# Design review: a nanobody against a bacterial MaoC-like domain-containing protein

The target is a MaoC-like domain-containing protein from Bacteria.

Target sequence: MTDFHVSVGECYTFSKTVSESDVYLFAGLTGDLAPNHVNEAMMAKTSYGARIAHGALLVGFMSTASTHVIGANDAENETAVSLGYDKVRFLAPVYFGDTVTVTYSIDRIDPERRRSEADIKVTNQAGVLVAVARHILKWVPNS

Starting nanobody, numbered sequentially along the chain shown: EVQLVESGGGLVQAGGSLRLSCVASGINFELGAMAWYRQPPGNERDWVATILFDDPYYADSVKGRFTVSRDNAKNTLYLQMNSLEPEDTATYYCWDSKGQIWGQGTLVTVSS

The predicted pose of the binder on its target:
């Protein structure tokens, strides 16, 4: 029995290999051309050893996972919007060629405030946790 | 070369405590993340805790019971495990972001 558009325990995943194209499109779109994302020769001389993806790109993948929540739960008379992300942390570097998996788990709903909260974990192909966050969705009445 | 060596595992009664250590060599310890993972018998490796610079992060299953810390002068990562439960039984692995490497693991067995 569901009193809201989503239920506690719903889990959605999204997986993608991070390509050079992904990082360069993000860098071009946002203007974030920091050398750690675009200068391989410089990064080869650091302890990272190679270019790394923007942490903020991973937040974009978290947004993709939330879109799956919205698409899977047809909310008549309301529009879902992202209120924000809390406690975003980038816990390990993501390299070009890494495959990341976003796991988006709803662990709280607030029907009175028309909100849901989700725990987000992003892992790479080796099972390493690379990012965490908490996401808040708000369903706004169309009228 | 970069190496991680875990120690401190063993057999402990439920409700007890254990302190794991991970000594790192060949790494500039203060630049990055280090983490603990565990692999329960017959299961996949699960994340336990990460320390990123000075900030600790924990899996929900261990919050309030486990504390991750590190001593940069000794190149050592610690995991203090209190209020141990049988479900904490696993091989515990240290991981380092700079070397992208794993330690060999140390076995923790929690008996009821």
């Amino acid at each position: 029995m569901t009193d809201f558009h989503v239920s506690v325990g719903e889990c959605y995943t999204f997986s993608k290999t991070v390509s050079e194209s992904d990082v360069y499109l993000f860098a071009g779109l946002t203007g974030d051309l920091a050398p750690n994302h675009v200068n391989e020769a410089m990064m080869a001389k650091t302890s990272y050893g190679a270019r790394i993806a923007h942490g903020a790109l991973l937040v974009g993948f978290m947004s993709t996972a939330s879109t799956h929540v919205i698409g899977a739960n047809d909310a008549e008379n309301e529009t879902a919007v992202s209120l924000g992300y809390d406690k975003v942390r980038f816990l390990a570097p993501v390299y070009f060629g890494d495959t990341v998996t976003v796991t988006y788990s709803i662990d709280r709903i607030d029907p009175e405030r028309r909100r849901s909260e989700a725990d987000i974990k992003v892992t790479n192909q080796a099972g390493v946790l690379v990012a965490v966050a908490r996401h808040i969705l708000k369903w706004v009445p169309n009228s | 070369e970069v190496q991680l060596v875990e120690s401190g595992g063993g057999l402990v009664q439920a409700g007890g405590s254990l302190r794991l250590s991970c000594v790192a060599s060949g790494i500039n310890f203060e630049l990055g993340a280090m983490a603990w993972y565990r692999q329960p018998p017959g299961n996949e490796r699960d994340w336990v805790a990460t320390i990123l610079f000075d900030d600790p992060y924990y899996a929900d299953s261990v919050k309030g019971r486990f504390t991750v810390s590190r001593d940069n002068a000794k190149n050592t990562l610690y995991l203090q495990m209190n209020s141990l439960e049988p479900e904490d039984t696993a091989t515990y692995y240290c991981w380092d972001s700079k070397g992208q490497i794993w330690g060999q693991g140390t076995l923790v067995t929690v008996s009821s």

Every structure and every outcome below was computed with a structure prediction model, by comparing how well it scored each variant's interface; nothing was measured.

## Trial 1: A to F at position 33, Q to G at position 100

Changing A to F at position 33 (CDR1) together with Q to G at position 100 (CDR3) likely disfavored complex formation, by a plain margin. In the starting design, A33 made only slight contact with the target's L91, while Q100 packed against its Y95. The model could not place the variant reliably, so its new contacts are unknown. One possible reason is that the large aromatic F crowded a spot that had held a very small side chain. The starting design remained the reference.

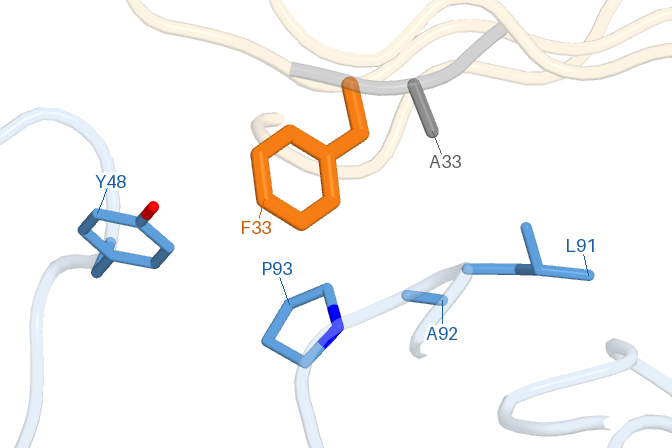
The change from A (gray) to F (orange) at binder position 33, with target residues Y48, L91, A92 and P93 in blue. Dashes in these pictures mark polar contacts in a single prediction; the text follows the consensus of the predictions, so the two can differ.

## Trial 2: Y to T at position 57, W to Y at position 95, S to G at position 97

Applied to this binder, Y to T at position 57 (CDR2), with W to Y at position 95 and S to G at position 97 (both CDR3), was predicted to be strongly detrimental to binding the target. Y57 had hydrogen-bonded to the target's R89 and packed on R89 and L91. W95 had covered A92 and V128, and S97 had grazed P93. No dependable placement came back for the variant. T is much smaller than Y, so lost coverage of R89 and L91 may have contributed, but the three changes cannot be separated. The reference did not move.

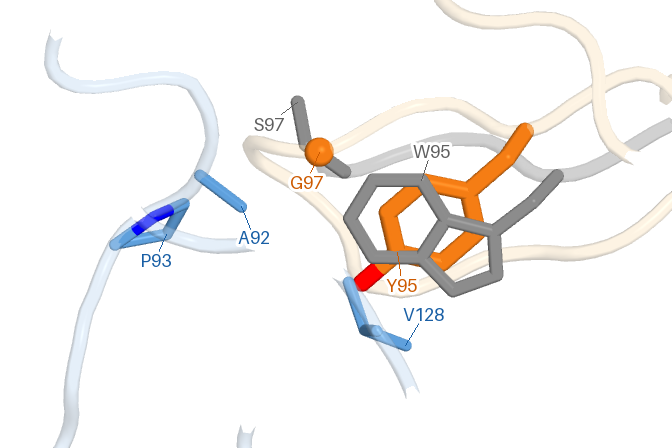
The changes W to Y at position 95 and S to G at position 97, near target residues A92, P93 and V128.

## Trial 3: Y to S at position 57, K to R at position 98

In terms of predicted binding, Y to S at position 57 with K to R at position 98 (CDR3) was a large step backward from the reference. Y57 held the same contacts with the target's R89 and L91 as before, and K98 only brushed S47. The new complex was not modelled with confidence. S, like T, is small and polar, and probably covers the target's L91 poorly; K to R keeps the positive charge and replaced only a slight contact. The starting design was kept.

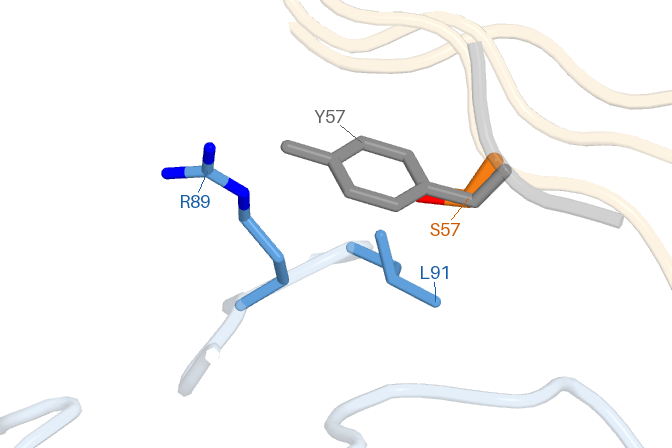
The change Y to S at position 57, beside target residues R89 and L91.

## Trial 4: N to A at position 28, K to V at position 98, Q to T at position 100

The predicted affinity of the binder for the target following N to A at position 28 (CDR1), K to V at position 98 and Q to T at position 100, with the starting design as reference, decreased plainly. N28 had no steady contact with the target, K98 only a slight one with S47, and Q100 packed on Y95. The variant's pose was too uncertain to read. These contacts do not show which change mattered, and none was tested alone. The reference stood.

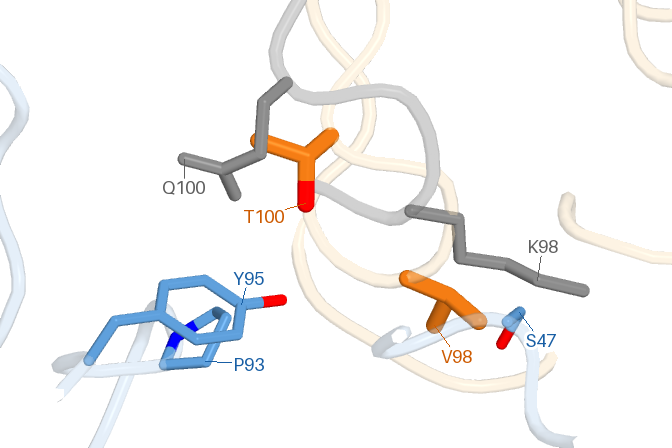
The changes Q to T at position 100 and K to V at position 98, with target residues S47, P93 and Y95.

## Trial 5: Y to F at position 57, S to T at position 97

Computed Y to F at position 57 with S to T at position 97 vs. the reference; the outcome was plainly negative for binding. F keeps the aromatic ring of Y but lacks the hydroxyl, so it cannot repeat the side-chain hydrogen bond to the target's R89. S97 had made only a slight contact with P93. Again no trustworthy pose emerged, and the contacts do not settle which change was responsible. The starting design carried on.

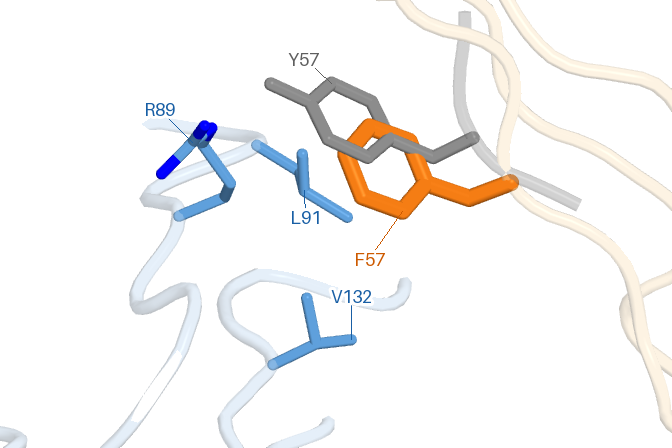
The change Y to F at position 57, with target residues R89, L91 and V132.

## Trial 6: Y to L at position 57, W to L at position 95, K to S at position 98

With Y to L at position 57, W to L at position 95 and K to S at position 98, predicted binding improved by a plain margin. L57 gave up the hydrogen bond and the contact with the target's L91 but still packed on R89. L95 kept V128 and let go of A92. At position 98, a slight contact with S47 gave way to a hydrogen bond from the binder's backbone to Y95. Two compact hydrophobic side chains may suit this surface, though the three changes share the credit. All three were carried forward as the new reference.

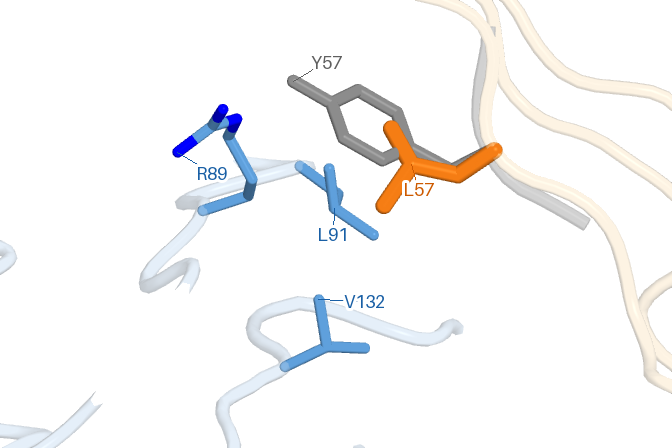
The change Y to L at position 57, with target residues R89, L91 and V132.

## Trial 7: L to M at position 31, G to E at position 99

L to M at position 31 (CDR1) with G to E at position 99 (CDR3) likely disfavored complex formation, and strongly. L31 had barely met the target's S47, and G99 sat lightly against P93 and V128. The variant could not be placed with confidence. A charged E beside those two nonpolar residues is a plausible cause, since L to M is a mild swap, but the pair was not split. The reference was unchanged.

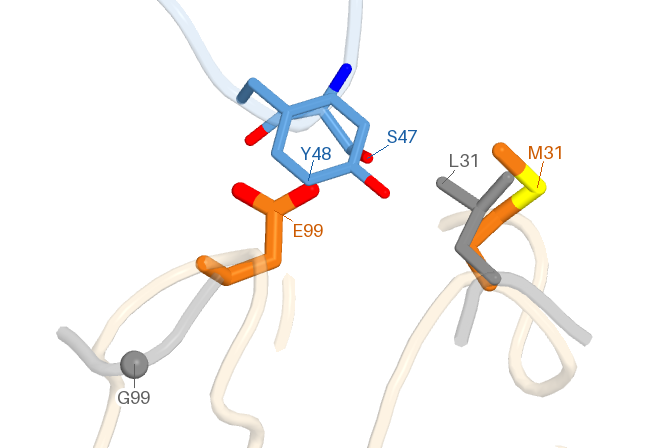
The changes G to E at position 99 and L to M at position 31, the variant laid onto the earlier design's pose, with target residues S47 and Y48.

## Trial 8: L to D at position 31, L to T at position 57

Applied to this binder, L to D at position 31 with L to T at position 57 was predicted to be severely detrimental to binding the target. L31 had only a slight contact with the target's S47, whereas L57 packed on R89. No reliable pose followed. Both changes traded a hydrophobic side chain for a polar or charged one, and the loss of hydrophobic bulk at position 57 may be part of the reason. The design from trial 6 remained the reference.

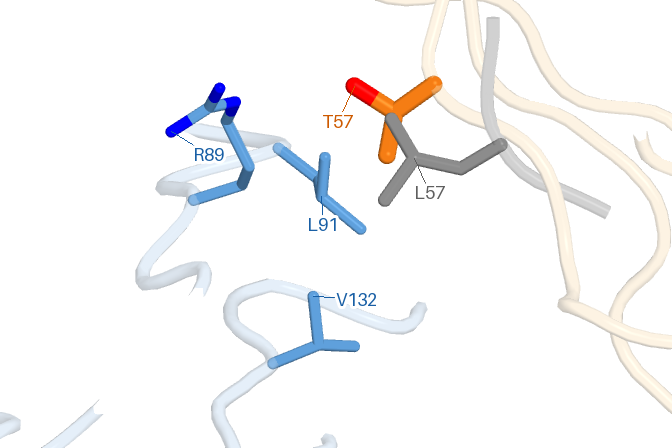
The change L to T at position 57, with target residues R89, L91 and V132.

## Trial 9: E to D at position 30, Q to T at position 100

In terms of predicted binding, E to D at position 30 (CDR1) with Q to T at position 100 was a large improvement over the reference. Position 30 had no steady target contact before or after, and T100 only skimmed the target's Y95, where Q100 had packed. Elsewhere, the binder's framework residue W47 gained packing on L91. That added hydrophobic contact may have helped, but it hardly explains so large an effect. Both changes entered the new reference.

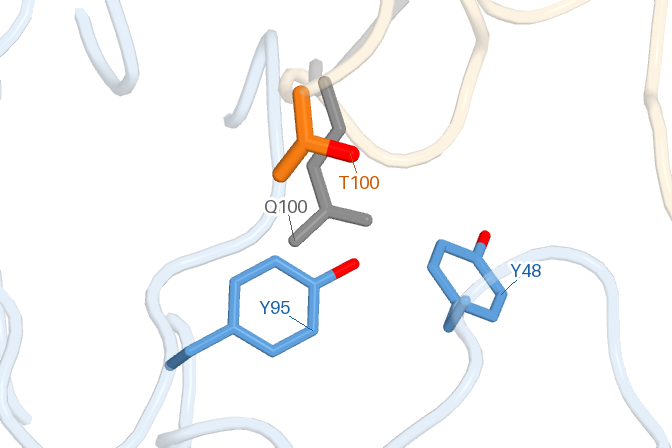
The change Q to T at position 100, with target residues Y48 and Y95.

## Trial 10: N to A at position 28, A to P at position 33, G to A at position 99

The predicted affinity of the binder for the target following N to A at position 28, A to P at position 33 and G to A at position 99, with the trial 9 design as reference, decreased sharply. The whole pose shifted. N28 lost its packing on the target's T46 and G99 its light touch on P93 and V128, while P33 gained only slight contacts with Y48, L91, A92 and P93. L57 picked up L91, but D55 (CDR2) lost its salt bridge with R89, and Y37 and W102 (both framework) came off V128. Losing that charge pairing and nonpolar packing probably outweighed the gains. The reference held.

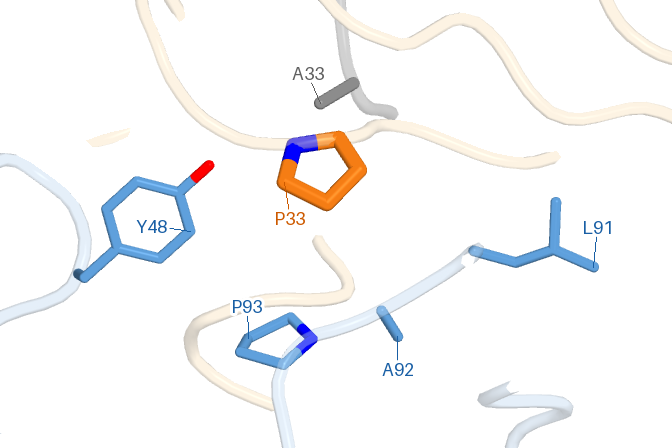
The change A to P at position 33, with target residues Y48, L91, A92 and P93.

## Trial 11: D to T at position 30, T to W at position 50, S to Y at position 97

Computed D to T at position 30, T to W at position 50 (CDR2) and S to Y at position 97 vs. the reference; the outcome was strongly negative for binding. D30 had no steady target contact, T50 packed on the target's L91, and S97 lightly touched S47, Y48 and P93. The variant was not confidently placed. Two small side chains became large aromatic ones at the interface, so crowding is a reasonable guess. The trial 9 design stayed in place.

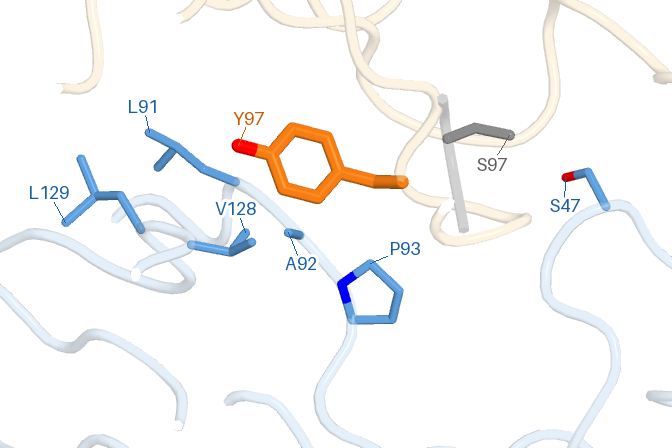
The change S to Y at position 97, the variant laid onto the earlier design's pose, with target residues S47, L91, A92, P93, V128 and L129.

## Trial 12: N to A at position 28, L to W at position 95

With N to A at position 28 and L to W at position 95, predicted binding weakened greatly. N28 had packed on the target's T46 and L95 on V128; the variant's own contacts could not be read with confidence. W is far bulkier than L and may no longer have fitted this version of the binder, but the N28 change came with it. The reference was retained.

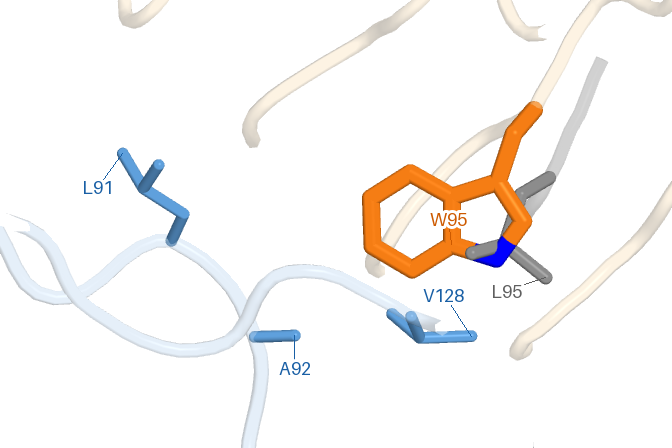
The change L to W at position 95, with target residues L91, A92 and V128.

## Trial 13: A to P at position 33, D to E at position 55

A to P at position 33 with D to E at position 55 likely favored complex formation, by a plain margin. P33 made a slight contact with the target's L91, where A33 had none that was steady. E55 kept D55's salt bridge with R89 and added packing on the same residue. The longer acidic side chain probably helps by covering more of R89 while keeping the opposite charge. Both changes passed into the new reference.

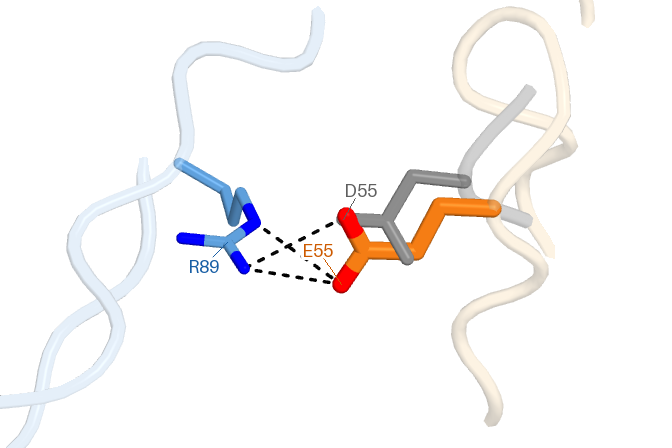
The change D to E at position 55, facing target residue R89.

## Trial 14: N to A at position 28, G to A at position 99

Applied to this binder, N to A at position 28 with G to A at position 99 was predicted to be heavily detrimental to binding the target. Only slight contacts disappeared: N28 with the target's S47, and G99 with P93 and V128. S97 even gained packing on A92. The listed contacts do not account for a loss of this size. The reference was not replaced.

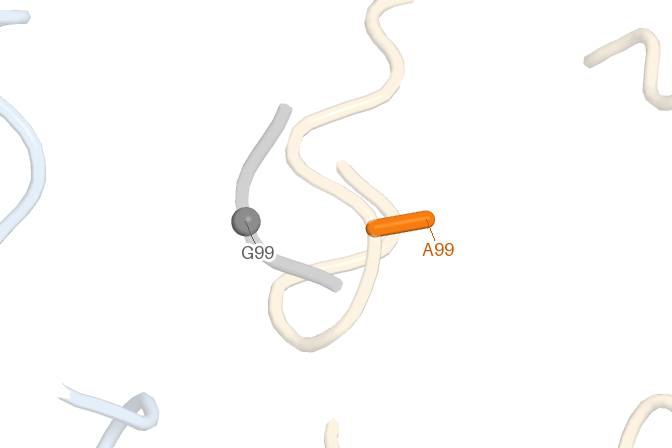
The change G to A at position 99, the old binder laid onto the new pose, with no target residue close enough to be drawn.

## Trial 15: P to T at position 56, G to A at position 99

In terms of predicted binding, P to T at position 56 (CDR2) with G to A at position 99 was a large step backward from the reference. Position 56 had no steady target contact before or after. G99 lost its light touch on the target's P93 and V128, and W102 lost its packing on V128. Less nonpolar contact around V128 may be part of the reason. The trial 13 design was left standing.

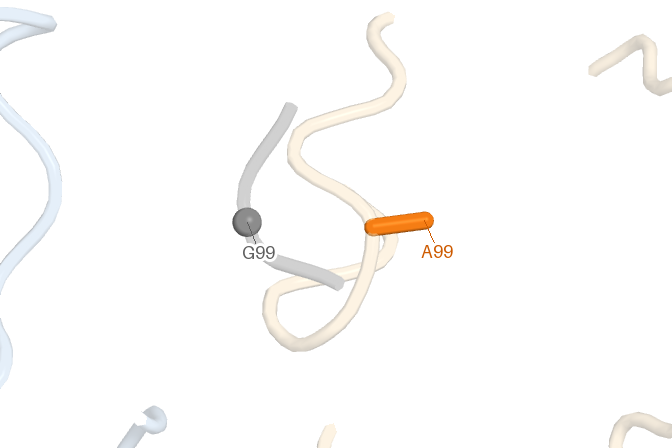
The change G to A at position 99, the old binder laid onto the new pose, with no target residue close enough to be drawn.

## The final design

The best design is the one from trial 13, predicted to bind far better than the start, with a confidently modelled interface.

Final sequence: EVQLVESGGGLVQAGGSLRLSCVASGINFDLGPMAWYRQPPGNERDWVATILFDEPLYADSVKGRFTVSRDNAKNTLYLQMNSLEPEDTATYYCLDSSGTIWGQGTLVTVSS

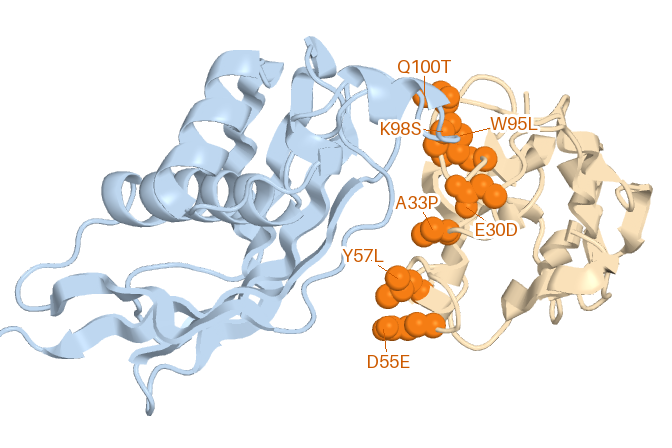
The whole final complex, with the target in pale blue, the binder in pale orange and the side chains that differ from the start as orange spheres.

## What this target wants from a binder

The predictions favor an acidic side chain opposite the target's R89: E55 both pairs with its charge and packs on it, alongside L52 and L57. At position 57 they favor L, while S, T and F each appeared only in losing combinations. At position 95, L against V128 is favored over Y or W, again with other changes present.

The framework matters too. Y37 packs on V128 and its side chain hydrogen-bonds to the backbone of L129; W47 covers L91 and L129, and W102 covers V128. These nonpolar contacts look worth protecting, as does T50 on L91. S98 suits its place, with a backbone hydrogen bond to Y95, and D30 hydrogen-bonds to S47 in the final model.

Some positions depend on context. T100 and P33 each appeared in both a losing and a winning combination, so neither is safe to judge alone.

The predictions advise against altering G99, where A and E both accompanied large losses, and against changing N28, L31 or S97, where no replacement tried was part of a gain. None of those changes was tested alone, so these are cautions rather than rules.